The target was a DUF4404 family protein from a Chloroflexota bacterium, and the sequence used may be just one domain of it.

Target sequence: MNKQQLHEKLEQLHAELQQAQTVDAGERELLRSLMKDIQELLDRPGDASAHQYHSLGERLSAALLRFELSHPALTASIAQAIDGLNRIGI

The binder was a 118-residue nanobody (VHH), starting from: QVQLQESGGGLVQAGGSLRLSCAASGTTSGIVILGWYRQAPGKERELVAGITRAGATLYADSVKSRFTISRDNAKNTVYLQMNSLKPEDTAVYYCAALVVYGGLSRYWGQGTQVTVSS

The predicted pose of the binder on its target:
């Protein structure tokens, strides 16, 4: 597993976050924040630091906790992104 | 393979307190979340509180300010301090571990009964 495969998983997750339907303001802000973090990393993949990957991993774990019961379709994609981060050593 | 062992449940009067403990053992390196769920008779299992490896927490609205989740990372143990207990807190409380290793897996403890009498 390499950074290219991780970024493909992040692109998939970003697309799924865009399609997520929620009326909860807290969930909307969490989705917006995750999409921003993912987009920033994808826009400049050669500039991404270990700090950015680690920070994304922490935020993905918090999102998994928030959405685990309420948005099961998202939890699979979130888990794939976390797995990708683990495989590159973050 | 993760094993979870709960302790600390019991019978308590309304207004009282209990502390639940859950020790995780086995292959614990992939655990991203430790948490507590509960299930009352005739109801679906619901999240009570969860904590990430880095210490981020989430609480169900019904228990916020009354319950506190914490963890000891060295022991892979999670705790739930339950204060100001109400009869509606009566349920079986389950420890859970969410593990990411190629995919998402959930491991559950056997559950511990909490009964709050009025």
């Amino acid at each position: 597993m390499n950074k290219q495969q991780l970024h493909e998983k992040l692109e998939q997750l970003h697309a799924e976050l865009q399609q997520a339907q929620t009326v909860d303001a807290g969930e909307r802000e969490l989705l917006r924040s995750l999409m921003k973090d993912i987009q920033e990393l994808l826009d400049r993949p050669g500039d991404a630091s270990a700090h950015q990957y680690h920070s994304l991993g922490e935020r993905l774990s918090a999102a998994l906790l928030r959405f685990e019961l309420s948005h099961p379709a998202l939890t699979a994609s979130i888990a794939q992104a976390i797995d990708g981060l683990n495989r590159i050593g973050i | 393979q993760v094993q979870l062992q709960e302790s600390g449940g019991g019978l308590v009067q309304a207004g009282g307190s209990l502390r639940l403990s859950c020790a995780a053992s086995g292959t614990t390196s992939g655990i991203v979340i430790l948490g507590w769920y509960r299930q009352a008779p005739g109801k679906e299992r619901e999240l009570v509180a969860g904590i990430t490896r880095a210490g981020a927490t989430l609480y169900a609205d019904s228990v916020k300010s009354r319950f506190t989740i914490s963890r000891d990372n060295a022991k892979n143990t999670v705790y739930l301090q339950m204060n100001s207990l109400k009869p509606e807190d009566t349920a079986v409380y389950y420890c859970a571990a969410l593990v990411v290793y190629g995919g998402l897996s959930r491991y559950w403890g056997q559950g511990t009964q909490v009964t709050v009498s009025s």

The site was helical. One stretch of the target contributed E58, S61, A62, L64, L65, R66, E68 and L69, and another T75, A79, Q80, I82, D83, N86 and R87. All structures here were computed, and every statement about binding rests on a prediction of interface quality, with nothing measured. Residues are numbered sequentially along each chain, without an antibody numbering scheme.

In the starting model, the binder's I33 in CDR1 lay against target L64 and L65. CDR2 covered target E58, S61, L65 and R66, while framework Y37 met target E68 and L69. CDR3 spanned both stretches. Each round edited the parent, meaning the best design so far.

## Round 1: I51F+T52V

I51F+T52V, in CDR2, came out behind in the prediction. Binder I51 had only grazed target L65, and F51 found no lasting contact. V52 rested on target S61 as threonine had, but without a hydroxyl. Elsewhere, new contacts formed, but binder G102 lost its backbone hydrogen bonds to target Q80 and D83, suggesting a shifted fit.

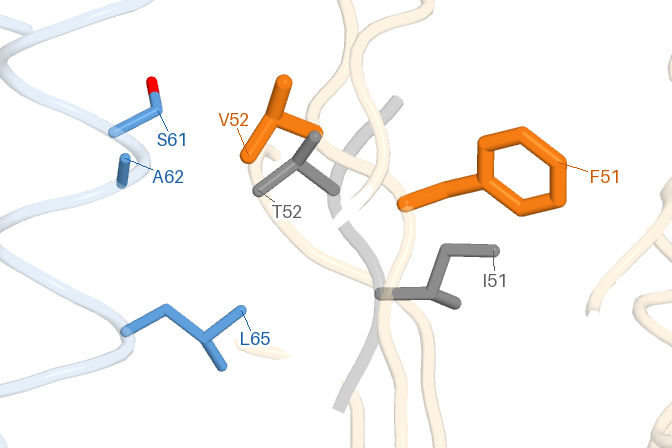
T52V and I51F near target S61, A62 and L65, with old side chains gray, new ones orange and target residues blue. These views use one predicted model apiece and draw its polar contacts as dashes; the discussion ignores those that don't recur across predictions.

## Round 2: V32F+V100M

V32F+V100M was a large predicted loss. V32 in CDR1 had brushed target S61, L64 and I82, while V100 in CDR3 had nestled against target A79, I82 and D83. The variant could not be placed reliably on the target. Both side chains grew, so crowding is possible, but there were no dependable contacts to show it.

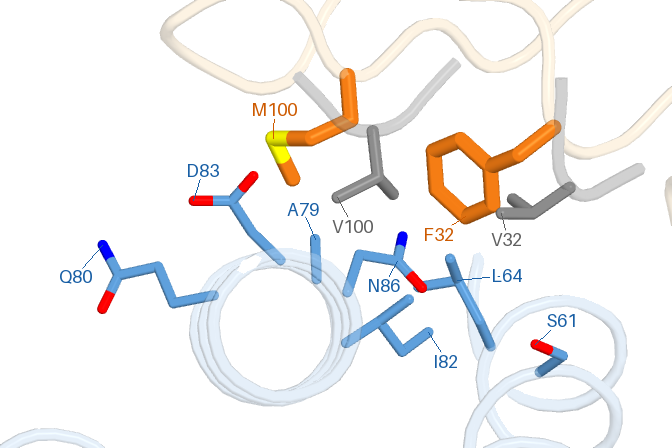
V100M and V32F with target S61, L64, A79, Q80, I82, D83 and N86.

## Round 3: G50W+G102N

G50W+G102N was predicted to be very harmful. G50 in CDR2 had lain just within reach of target L65, and G102 in CDR3 had bonded to target Q80 and D83 through its backbone. Again no trustworthy arrangement emerged. Glycine fits spaces and turns that other residues cannot, so either replacement could have been responsible.

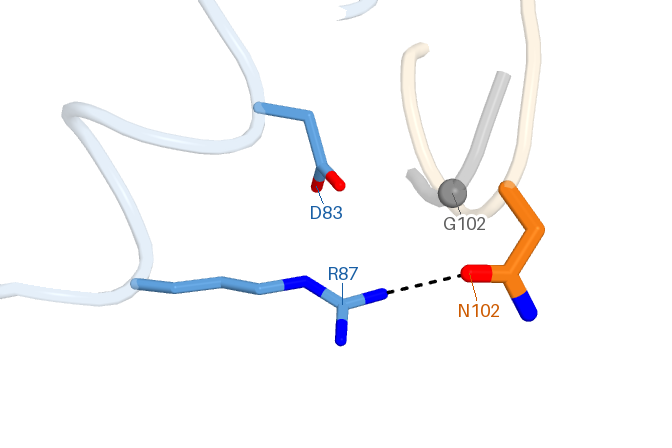
G102N beside target D83 and R87.

## Round 4: T52S+G102N

The pair T52S+G102N gave a predicted loss. The smaller S52 only skimmed target S61. N102 kept the backbone bond to target D83 and added a hydrogen bond to R87, but gave up Q80. Binder I33 also came away from target L64. The new bond apparently did not make up for these losses.

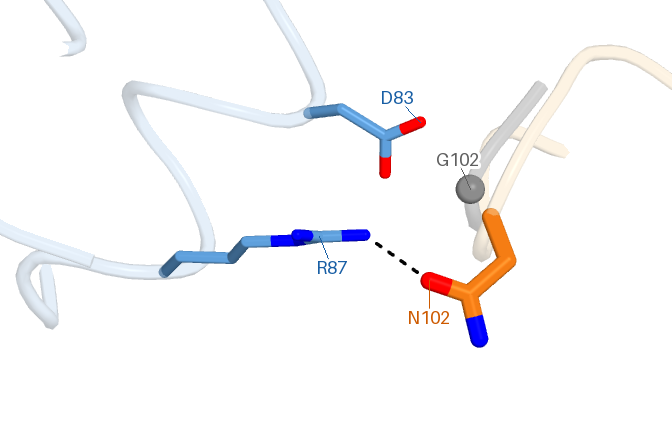
G102N shown with target D83 and R87.

## Round 5: L104D

L104D, in CDR3, was predicted to be harmful. Leucine had leaned on target L64, whereas aspartate made only glancing contact with A79. Binder L47 picked up target L69, but binder L98 lost target E68 and G102 lost its bond to target Q80. A charged group is costly to bury, and it probably suited this nonpolar patch poorly.

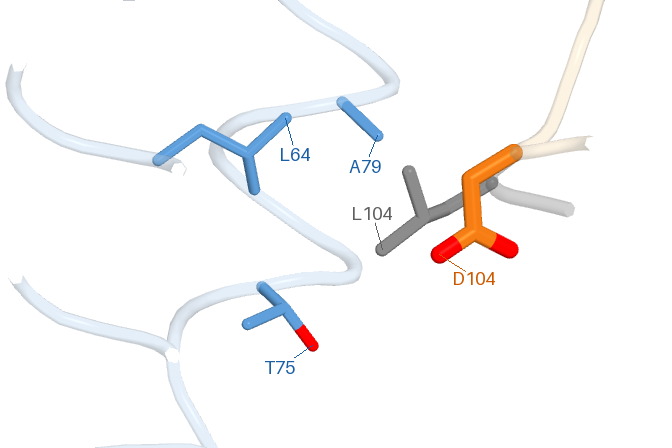
L104D among target L64, T75 and A79.

## Round 6: R106K

R106K, in CDR3, was predicted to be harmless, finishing about level with the parent, and was not kept. Arginine had both lain against target E68 and formed a salt bridge with it. Lysine retained just the bridge, suggesting that the positive charge mattered more than arginine's broader surface.

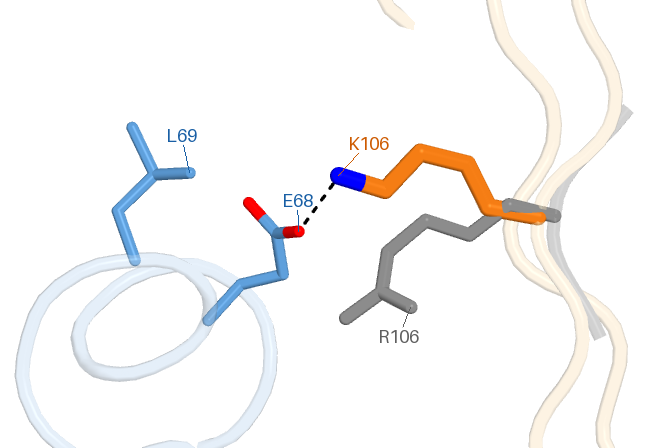
R106K next to target E68 and L69.

## Round 7: L58Y+L104V

With L58Y+L104V, the design fell behind in the prediction. Y58 in CDR2 covered target L65 and R66 as leucine had. The shorter V104 touched target A79 instead of L64. As with L104D, binder L98 lost target E68 and G102 lost target Q80, which hints at position 104 without clearing the tyrosine.

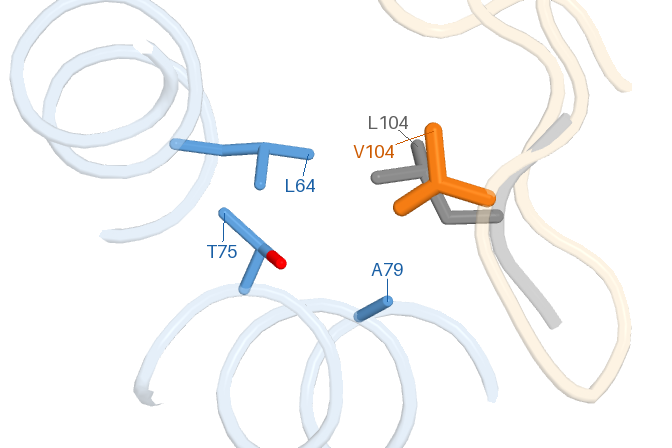
L104V near target L64, T75 and A79.

## Round 8: L58K

L58K brought a predicted gain and replaced the starting design as the parent. Leucine had rested on target L65 and R66. Lysine stayed against L65 and hydrogen-bonded to the backbone of R66, while binder T52 also reached target L65. Lysine's carbon chain probably stood in for leucine while its amino group supplied a bond that leucine cannot make.

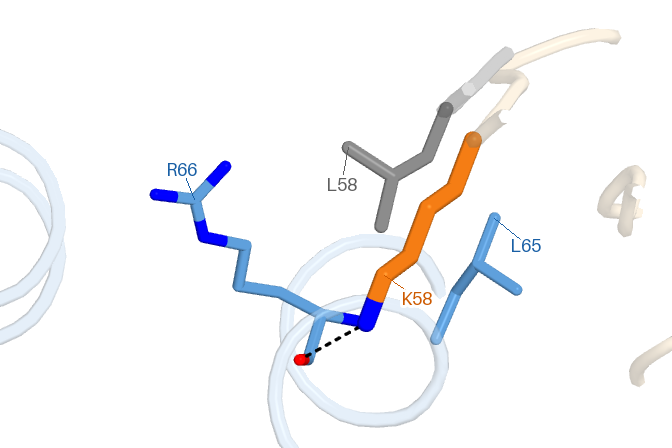
L58K alongside target L65 and R66.

## Round 9: L98W+R106K

L98W+R106K, both in CDR3, came out ahead in the prediction and were carried forward. L98 had contacted only target E68, but the broad ring of W98 also covered L64 and L65. K106 preserved the salt bridge to target E68, and binder T52 lost target L65. Since R106K alone had been neutral on the earlier parent, wider hydrophobic coverage by tryptophan is the likelier explanation.

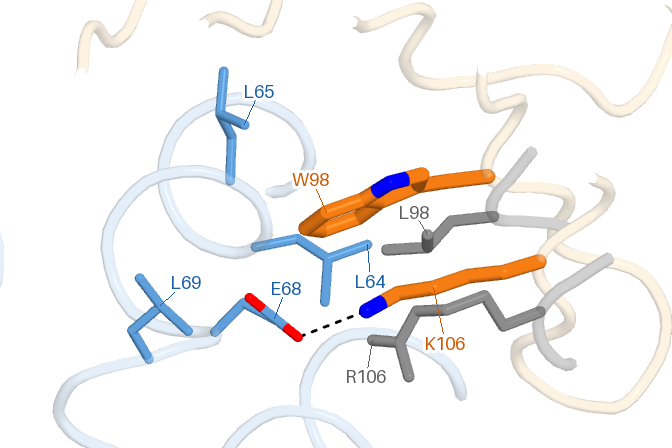
L98W and R106K with target L64, L65, E68 and L69.

## Round 10: K58L+K106R

K58L+K106R restored two starting residues and produced a predicted loss. L58 still touched target L65 but lacked the bond to the R66 backbone. R106 kept its salt bridge and added packing against target E68. Read with rounds 6 and 8, this points to the missing hydrogen bond at binder position 58. Both lysines stayed in the parent.

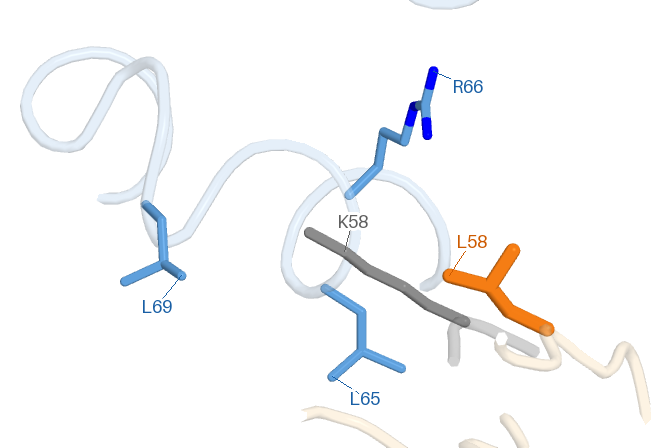
K58L near target L65, R66 and L69.

## Round 11: G30Y+G103S

G30Y+G103S was predicted to be helpful, and both edits joined the parent. In CDR1, G30 had made no consistent contact, whereas Y30 lay against target N86. In CDR3, G103 had grazed target A79 and Q80, and S103 had no stable partner on the target. The backbone of binder V100 also gained a hydrogen bond to target N86. Engaging N86 may explain the gain, although neither edit was tried alone and serine could have acted through loop shape.

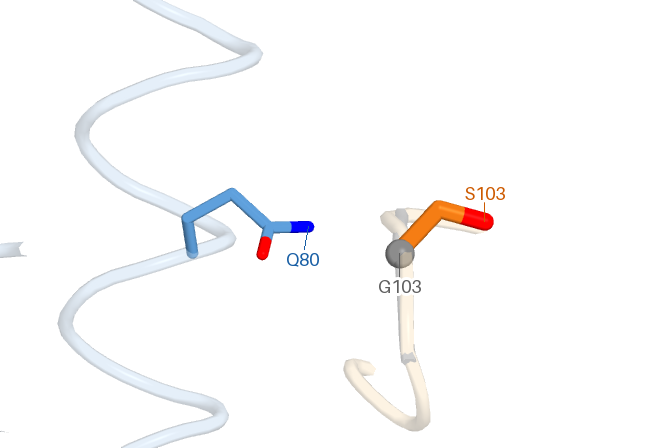
G103S shown with target Q80.

## Round 12: V100Y

V100Y came out far behind in the prediction. Valine had fitted against target A79, I82 and D83. Tyrosine lay on D83 and N86 instead, without the backbone bond to N86. Binder Y30, G102 and L104 lost their contacts with target N86, Q80 and L64, respectively, although I33 and Y37 gained others. The ring was probably too large for the space valine had filled.

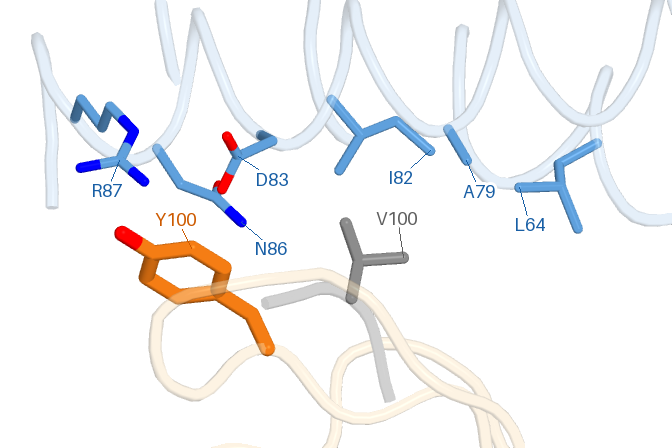
V100Y among target L64, A79, I82, D83, N86 and R87.

## Round 13: V100G+L104I

A large predicted loss followed V100G+L104I. G100 kept the backbone bond to target N86 but had no side chain to set against A79, I82 and D83. I104 met target A79 in place of L64, binder W98 lost target L65, and G102 lost target Q80. Emptying valine's space plausibly hurt, but isoleucine's different branching may have contributed.

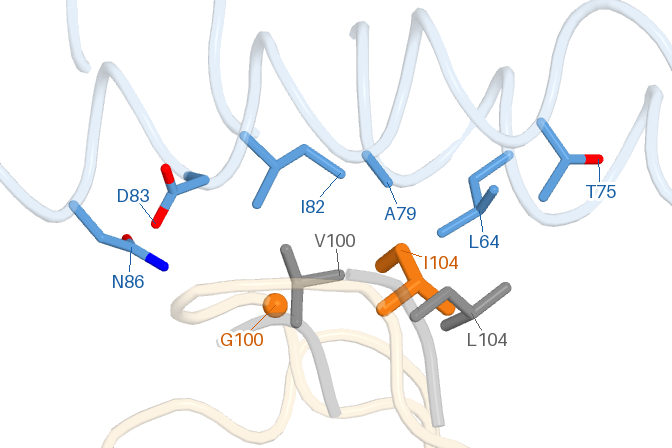
V100G and L104I with target L64, T75, A79, I82, D83 and N86.

## Round 14: V100F+G102D

V100F+G102D was predicted to be strongly harmful. F100 retained target A79 and I82 and reached L64, but lost D83 and the bond to N86. D102 traded the backbone bonds to target Q80 and D83 for a salt bridge with R87. Binder Y30 and L104 also lost their packing. Either the bulky ring or an acid placed near target D83 could have unsettled CDR3.

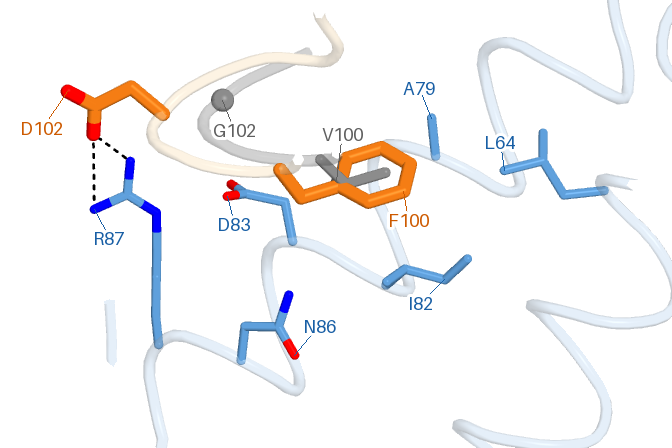
V100F and G102D near target L64, A79, I82, D83, N86 and R87.

## Round 15: G50I+G102S

The prediction put G50I+G102S far behind the parent. I50 pressed on target L65, which glycine had scarcely reached, and S102 kept the backbone bonds to target Q80 and D83 while adding a hydrogen bond to R87. These local contacts do not explain the result. Farther away, some contacts formed, but binder Y30, I33 and T52 parted from target N86, L64 and S61, respectively, so the added bulk may have displaced CDR1 and CDR2.

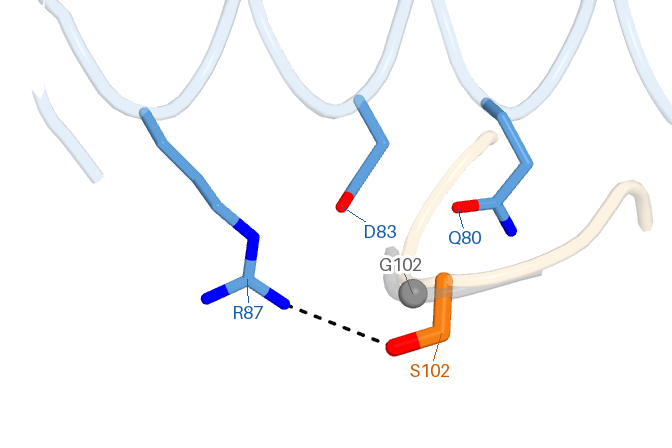
G102S beside target Q80, D83 and R87.

## Round 16: R53N+G55N

R53N+G55N, in CDR2, left the prediction essentially unchanged, and the parent was retained. Both original residues had only brushed target E58, and neither asparagine held a contact. These positions seemed peripheral to the interface.

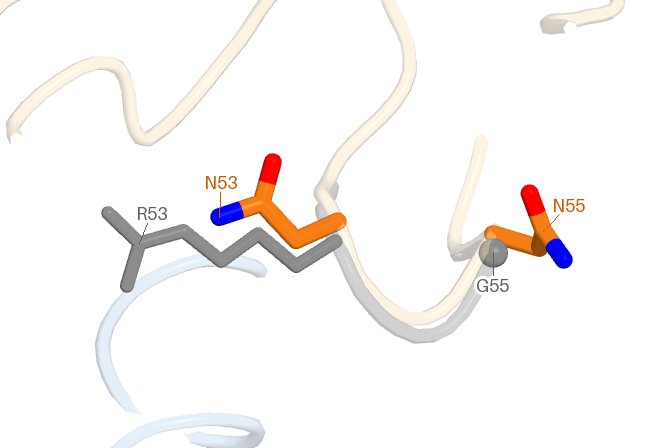
R53N and G55N, with no target residue close enough to be drawn.

## Round 17: K58F

K58F resulted in a predicted loss. Phenylalanine lay against target L65 and R66 but could not reproduce lysine's hydrogen bond to the R66 backbone. Binder Y37 regained its starting bond to target E68, apparently without compensating. The result supported the inference that position 58 benefited from a flexible side chain with a polar tip.

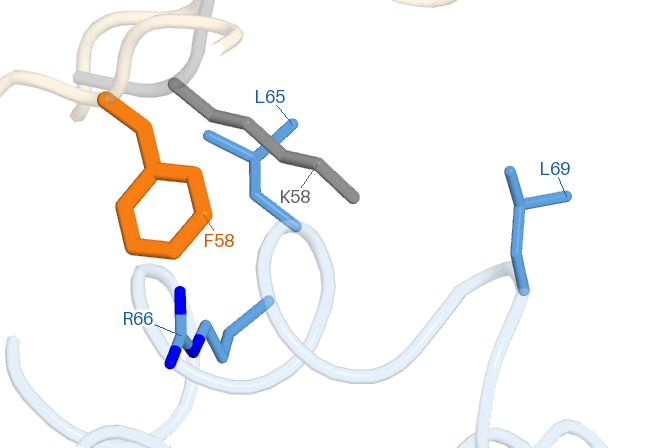
K58F with target L65, R66 and L69.

## The final design

The best design came from round 11 and carried G30Y+L58K+L98W+G103S+R106K. It came out far ahead of the start in the prediction, and its interface was modelled with confidence.

Final sequence: QVQLQESGGGLVQAGGSLRLSCAASGTTSYIVILGWYRQAPGKERELVAGITRAGATKYADSVKSRFTISRDNAKNTVYLQMNSLKPEDTAVYYCAAWVVYGSLSKYWGQGTQVTVSS

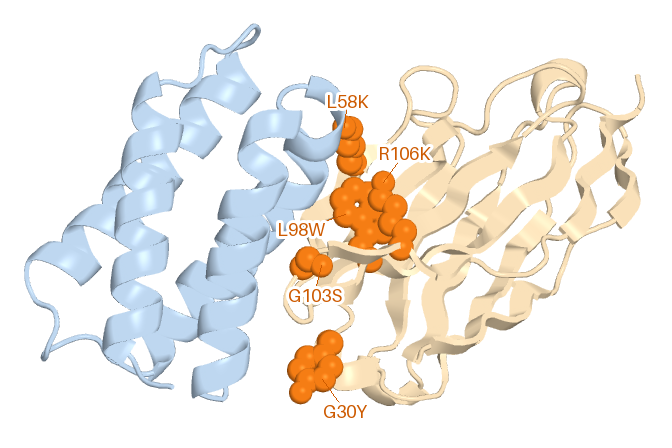
The whole final complex, with the target pale blue, the binder pale orange and side chains that differ from the start as orange spheres.

## What the predictions favored

The predictions favored hydrophobic cover over target L64 and L65, supplied by binder I33, W98 and L104. Polar contacts bordered this patch. Lysine at binder position 58 reached the target R66 backbone and did better than leucine or phenylalanine, while either lysine or arginine at 106 paired with target E68. In the final model, binder T52 and A54 hydrogen-bonded to target E58, with T52 also resting on target S61.

On the other stretch, the preferred arrangement was a compact valine at binder position 100 against target A79, I82 and D83, and glycine at 102 bonding through its backbone to target Q80 and D83. Tyrosine at 30, lying on target N86, was favored together with serine at 103.

The clearest things to avoid were tyrosine at binder position 100 and aspartate at 104. Every variant that replaced G50, T52, V100, G102 or L104 fell behind in the prediction, although most carried a second edit, and new bonds to target R87 never rescued a design that had given up G102.